How do you get a protein to hold on to a greasy patch bordered by negative charge? That was the problem posed by a largely helical site on a DC-UbP/UBTD2 N-terminal domain-containing protein from the Andropogoneae grasses. Every structure and outcome here came from computation, not experiment.

Here is the target: MGCAGSTPKVDENSKKLKKPKAWKHTQPITPAQLKQMRDEFWDTAPHYGGQKEIWDALRVAAESDLALAQTIVDSAGIIISNPDMTLCYDERGAKYELPKYVLSEPTNLIRDG

And here is the starting design, a 93-residue minibinder: QSSSEAEERIAKFFSSKDPEEAIRIIRRLIRIFERLAERYLEKFRRSASSGGGDSEEELEELERKIEFTQELIEALEKIYEEAKKEKSSHSSQ

Computed backbone of the complex, before any changes:
């Protein structure tokens, strides 16, 4: 069988990133509230596992367009499990779960001043 | 995966940013890549000196990661210096 390389090695290392699907937060939130949620996530998640360098790379990738994000994850050796970056691993097997709210804005974000 | 593709992505992303925004983001990226390069280099030295823990292929992959990361840093430094020159030339007036 020509599927000897059917282990998930290649797809994990070369997966192309995609935008997250549109999502709706449980309540409408303001941009300031979203920023606070994002800051709290990035400040606390590294305390529960993983490597600081990988967390830092993911934070910048989440703030970048898809092309630059792709470059960042590839250079850091980040293994993409979900194409929208919600689930990634490092080469040691540590798991990184990113909530959609650090990766995109909800459709019900409050825009009025 | 090539460094020229990555450099093009970087240049394109920053082409639409004003110089102050570019400076802030570039500095963060350079620090990240410097730390990653240091990690890859440390892994390489550890593996090479232990003499038995890692395969030749793993050492070659680490070398490729180090080289790729250094090339990204160089590209970012060029854009950073160009952004600084644009900011400084306005202040010198």
């Amino acid at each position: 069988m020509g599927c000897a390389g059917s282990t998930p090695k290649v797809d994990e290392n070369s997966k192309k990133l995609k935008k997250p699907k549109a999502w709706k937060h449980t309540q409408p939130i303001t941009p300031a509230q979203l920023k606070q949620m994002r800051d709290e996530f990035w400040d606390t998640a590294p305390h529960y596992g993983g490597q600081k360098e990988i967390w830092d790379a993911l934070r910048v990738a989440a703030e970048s367009d898809l092309a630059l994000a792709q470059t960042i994850v590839d250079s850091a050796g980040i293994i993409i499990s979900n194409p929208d970056m919600t689930l990634c691993y490092d080469e040691r097997g540590a798991k990184y779960e990113l909530p959609k709210y650090v990766l995109s804005e909800p459709t019900n974000l409050i825009r009025d001043g | 995966q090539s460094s020229s593709e990555a450099e093009e992505r970087i240049a394109k992303f920053f082409s639409s940013k004003d110089p102050e925004e570019a400076i802030r983001i570039i500095r963060r990226l350079i620090r990240i890549f410097e730390r990653l390069a240091e990690r890859y280099l440390e892994k390489f030295r550890r593996s090479a000196s232990s003499g038995g823990g890692d395969s030749e292929e793993e050492l070659e992959e680490l070398e490729r990661k180090i080289e790729f990361t250094q090339e990204l840093i160089e590209a970012l430094e060029k854009i950073y210096e160009e952004a600084k020159k644009e900011k400084s030339s306005h202040s010198s007036q």

On the target, V60, L68 and I72 formed the nonpolar patch, with E53, D56, E63 and D65 around it. The binder laid its second helix across this surface, flanked by the first and third. Each variant was made from the best binder so far, which I'll call the baseline.

## Variant 1: F68->Y

We begin on the binder's third helix, where F68 rested against target S75. As a result of F68->Y, predicted affinity was lost. The tyrosine only grazed target T71 and S75, although binder K43 gained a salt bridge to target E91. The added hydroxyl may have kept the ring from settling.

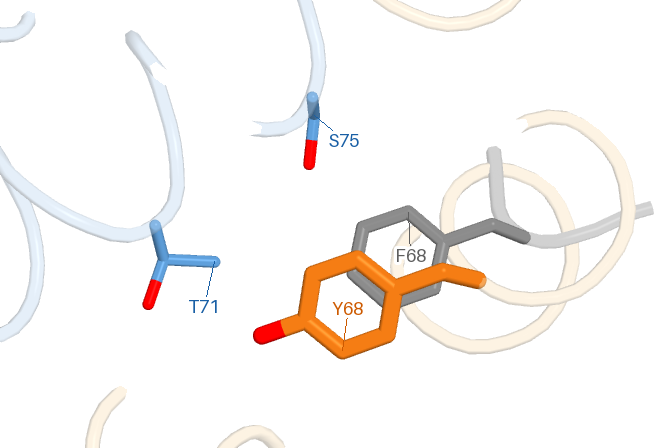
F68->Y beside target T71 and S75, with the old side chain gray, the new one orange and target residues blue. In every panel, a dashed line is a polar contact in that particular model; a bond that most other predictions lack is treated as absent in the text.

## Variant 2: I10->V

On the first helix, binder I10 just brushed target L68. Versus the baseline, I10->V was predicted to bind worse. Valine kept that faint contact, but the binder shifted and its F33 met target I72. These contacts offered no clear explanation for the loss.

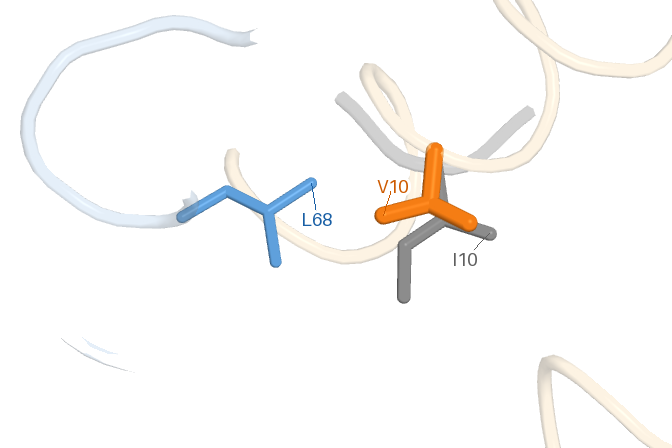
I10->V near target L68, with the old binder laid onto the new pose.

## Variant 3: R28->K + L29->S + F68->L

Binder R28 formed a salt bridge with target E63 while lying near the positive target R59. Binder L29 covered target V60 and I72, and binder F68 met target S75. The computed verdict on R28->K + L29->S + F68->L was strongly detrimental. No reliable pose emerged. Lost nonpolar surface was a plausible cause, but no single substitution could be blamed.

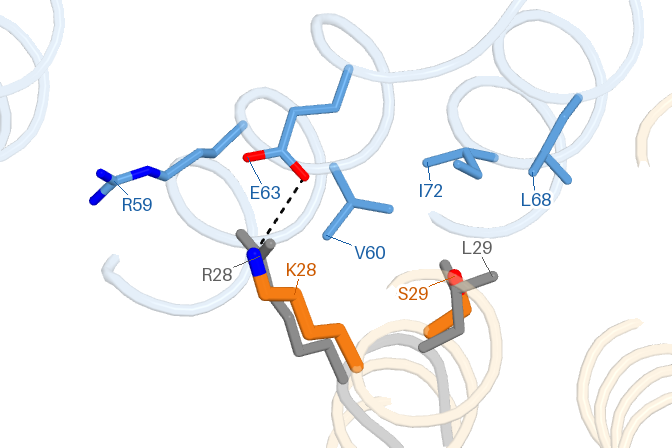
R28->K + L29->S among target R59, V60, E63, L68 and I72.

## Variant 4: R9->K + L29->M + F33->R

Binder R9 lay against target A67 and hydrogen-bonded to target T71. Binder L29 sat on target V60 and I72, while binder F33 skimmed target I72 and S75. Grafting R9->K + L29->M + F33->R onto the baseline greatly loosened its predicted grip, and the binder could not be placed with confidence. A charge beside the nonpolar patch may have been costly, though its effect was not isolated.

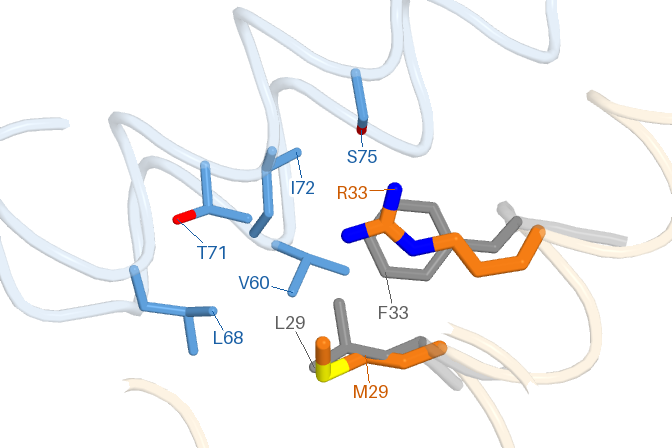
L29->M + F33->R laid onto the earlier pose, near target V60, L68, T71, I72 and S75.

## Variant 5: I10->V + R35->K + K43->L

Binder R35 paired with target D56, close to the like charge of target K52. Binder I10 and K43 lightly touched target L68 and E91, respectively. The I10->V + R35->K + K43->L variant lost much of its predicted affinity, and its pose was uncertain. The valine had already hurt alone, but the share of the other two remained unknown.

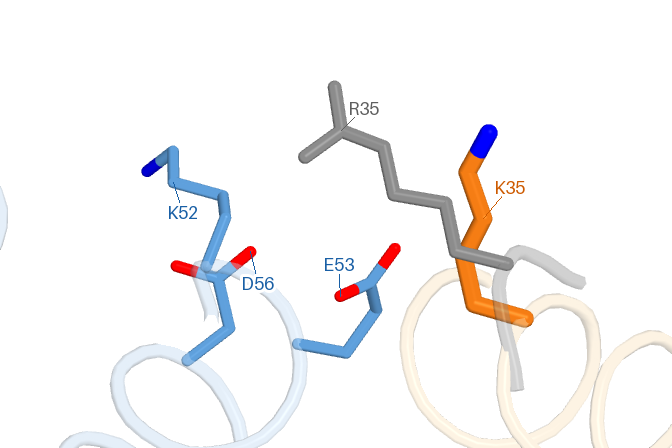
R35->K beside target K52, E53 and D56.

## Variant 6: S2->T + I32->V + S92->N

On the second helix, binder I32 pressed against target D56, A57 and V60. Binder S2 and S92, near the chain ends, had no lasting target contact. Predicted affinity after S2->T + I32->V + S92->N stood above that of the baseline, so all three were carried forward.

Valine still met target D56 and A57, and binder K43 gained a salt bridge to target E91. A smaller side chain may have suited this spot, although I can't separate its contribution from those of the other two substitutions.

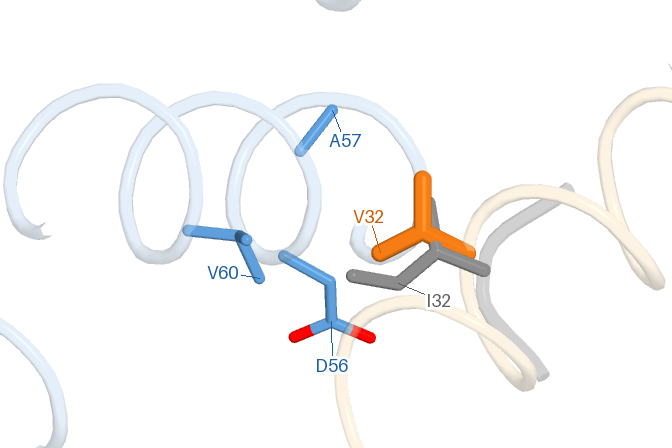
I32->V against target D56, A57 and V60.

## Variant 7: F33->S

Binder F33, also on the second helix, made only glancing contact with target I72 and S75. As a result of F33->S, a great deal of predicted affinity was lost. Serine made no sustained contact with the target. The ring perhaps sheltered the nonpolar patch or supported the binder's own fold.

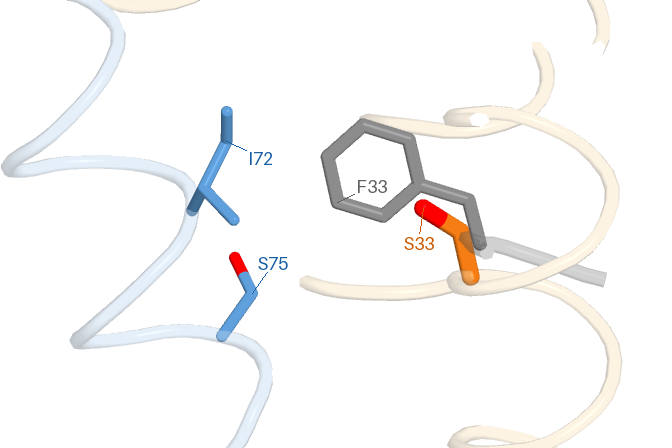
F33->S near target I72 and S75.

## Variant 8: Y40->F

Farther along that helix, binder Y40 hydrogen-bonded to the backbone of target S75. Versus the baseline, Y40->F was predicted to bind better, and it was kept. Phenylalanine gave up the bond and only brushed target S75. Why might that help? A hydroxyl must shed water to enter an interface, and this bond may not have repaid the cost.

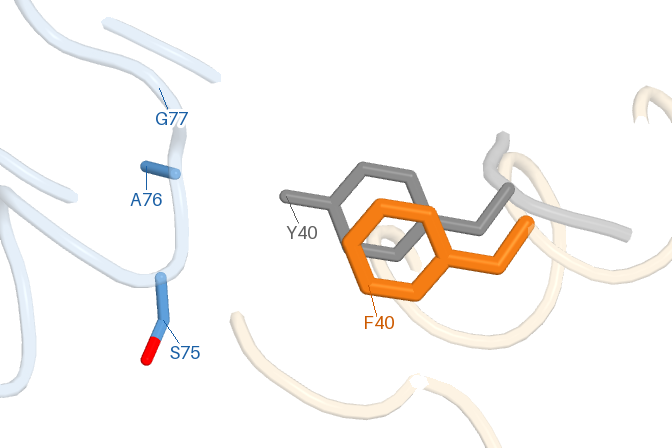
Y40->F beside target S75, A76 and G77.

## Variant 9: L29->Q

Binder L29 now lay across the nonpolar patch, on target V60, L68 and I72. When L29->Q was modelled, the verdict was beneficial, and this became the baseline.

Glutamine stayed against target V60 and added a hydrogen bond to target S64, and the pose shifted. Binder R9 gained packing and a salt bridge with target D65, and binder I10 settled onto target L68 as binder F13 left it. Binder Q1 and R9 lost their hydrogen bonds to target T71. Glutamine probably suited the patch's edge, offering both a nonpolar stem and a polar tip, a combination that serine and methionine lack.

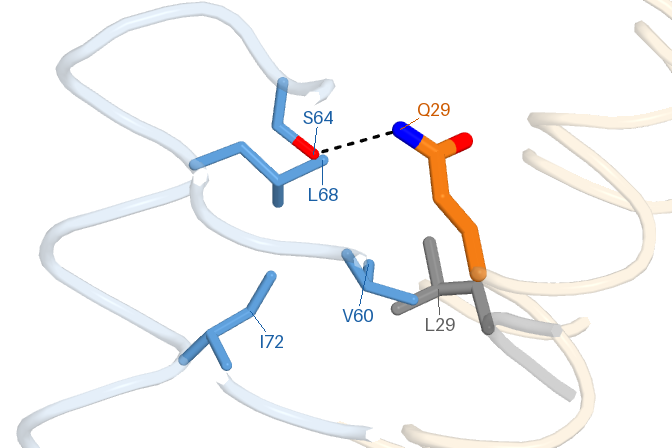
L29->Q among target V60, S64, L68 and I72.

## Variant 10: F33->V

In this new pose, binder F33 sat against target L68 and I72. Grafting F33->V onto the baseline sharply loosened its predicted grip. The binder moved, and valine found no steady partner on the target. Being nonpolar was apparently not enough without the ring's reach and shape.

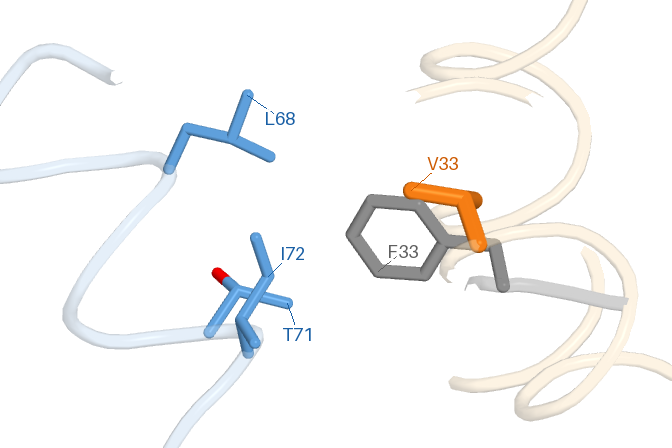
F33->V near target L68, T71 and I72.

## Variant 11: Q1->L

At the binder's amino terminus, Q1 no longer held any steady target contact. The Q1->L variant suffered a large loss of predicted affinity. Leucine did pack against target A67 and L68. However, binder F13 came away from target S64 and D65, and binder Q29 lost its hydrogen bond to target S64. The new contact seems to have displaced more valuable ones.

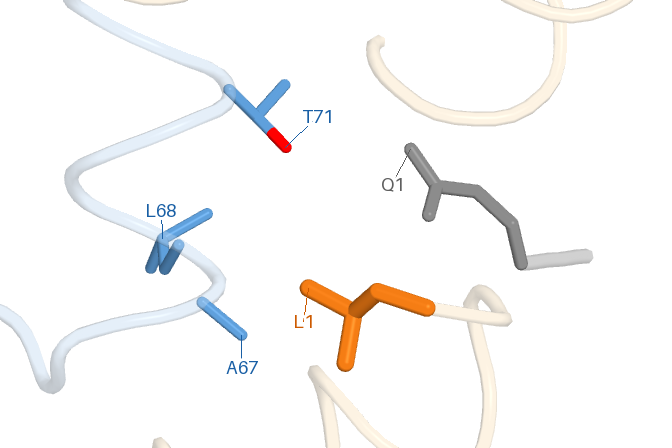
Q1->L beside target A67, L68 and T71.

## Variant 12: I25->M

Early in the second helix, binder I25 leaned on target E63. Computed affinity after I25->M stood far below that of the baseline. Methionine met the same residue, so the contacts did not explain the drop. Possibly a flexible chain filled the space less well than branched isoleucine.

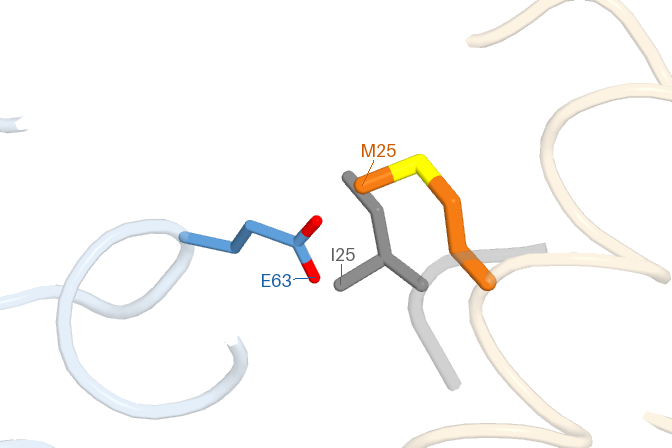
I25->M against target E63.

## Variant 13: R9->A

Binder R9 lay along target D65 and A67, forming a salt bridge with the aspartate. As a result of R9->A, predicted affinity fell steeply. Alanine kept no regular contact, and binder I10 also lost its packing against target L68. Arginine's length and charge probably helped anchor the first helix.

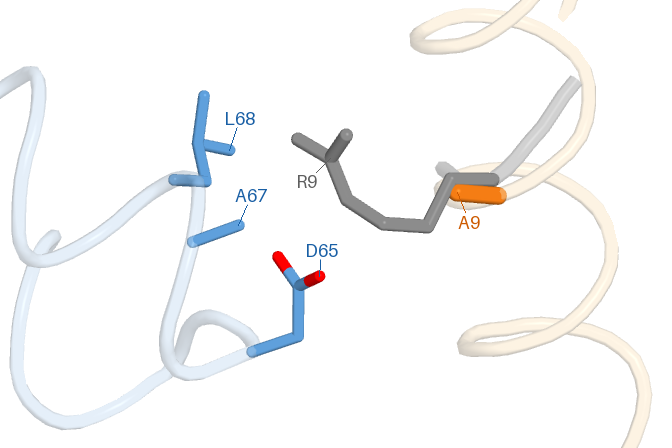
R9->A near target D65, A67 and L68.

## Variant 14: F33->Y

Now back to binder F33 and its contacts with target L68 and I72. Grafting F33->Y onto the baseline severely weakened its modelled grip, leaving no trustworthy pose to inspect. Tyrosine differs by just a hydroxyl, so I suspect these nonpolar surroundings could not accommodate its polarity or extra bulk.

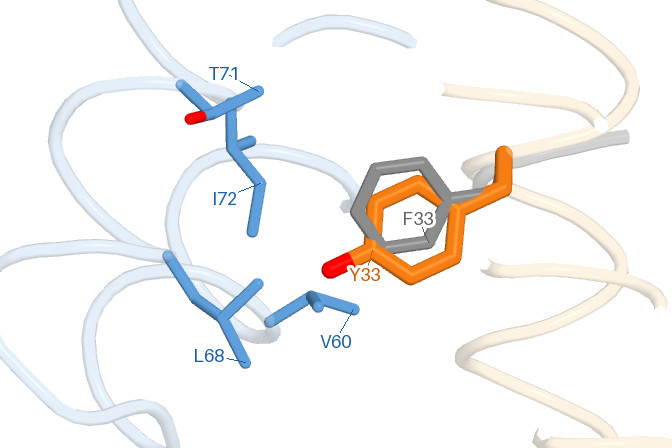
F33->Y among target V60, L68, T71 and I72.

## Variant 15: R39->K

On the second helix, binder R39 scarcely reached target E53. The computed verdict on R39->K was inconsequential, and the baseline kept its arginine. Lysine did form a salt bridge with target E53. Such a pair may add little where water already stabilizes both charges.

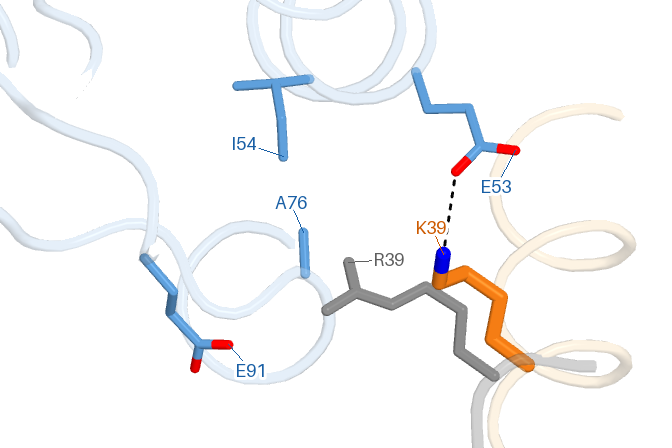
R39->K with target E53, I54, A76 and E91.

## Variant 16: R35->E

One helical turn away, binder R35 by now made only light contact with target E53. The R35->E variant lost predicted affinity by a wide margin. Glutamate placed a negative charge near target D56, making repulsion the likely cause. Remember that charges can act on each other without close packing.

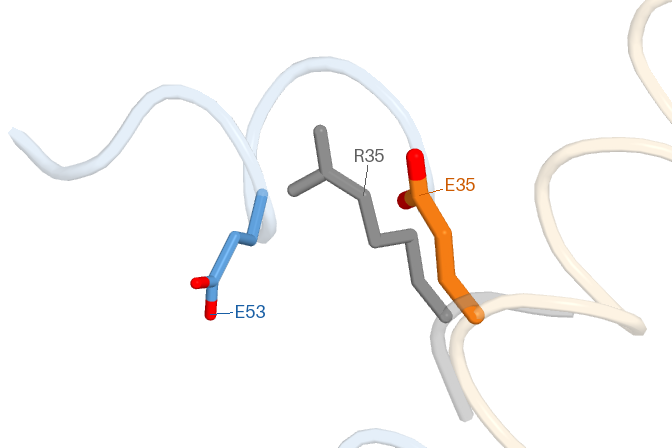
R35->E near target E53.

## Variant 17: I25->V + F40->L + E57->S

Binder I25 rested on target E63 and binder F40 on target S75, while binder E57, on the third helix, had no stable target contact. Predicted affinity after I25->V + F40->L + E57->S stood far below that of the baseline.

Leucine still met target S75, but valine only grazed target E63. The pose shifted, bringing binder L36 onto target I72, while binder R9, I10 and F13 lost their packing against target D65, L68 and S64, respectively. Smaller side chains may have reseated the binder at the first helix's expense, though none of these substitutions was tested alone.

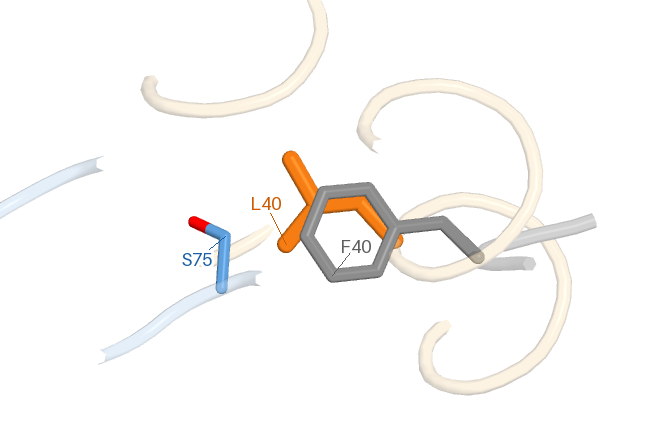
F40->L beside target S75.

## What this target wants from a binder

The best design was variant 9, which carried S2->T + L29->Q + I32->V + Y40->F + S92->N. It was predicted to bind far better than the starting design, with a confidently modelled interface.

Here is its sequence: QTSSEAEERIAKFFSSKDPEEAIRIIRRQIRVFERLAERFLEKFRRSASSGGGDSEEELEELERKIEFTQELIEALEKIYEEAKKEKSSHSNQ

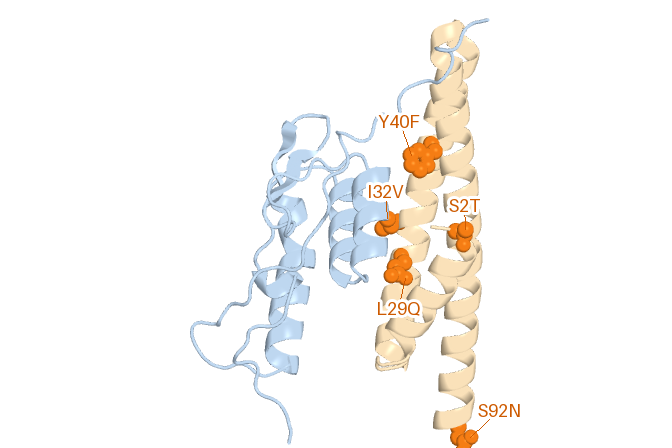
The whole final complex, with the target pale blue, the binder pale orange and side chains that differ from the start as orange spheres.

So what should you take away? At the center of the binder's second helix, the predictions favored phenylalanine at 33, against target L68 and I72, and glutamine at 29, spanning target V60 and S64. Toward the ends, they favored isoleucine over methionine at 25, on target E63, and phenylalanine over tyrosine at 40, by target S75. Valine at 32 suited target D56, A57 and V60, though it was never tested alone.

Around the acidic rim, the predictions favored a binder arginine at 9 to pair with target D65, and accepted either arginine or lysine at 39. The best model also paired binder R28 with target E63, and drew packing from binder I10, F13, L36 and L72.

As for what to avoid in the binder, the predictions argued against a smaller or more polar residue at 33, negative charge at 35 and leucine at the amino terminus. In the starting design, they also disfavored tyrosine at 68 and valine at 10. Overall, they favored a binder that covered the nonpolar patch while keeping its hold on the target's S64 and D65 loop.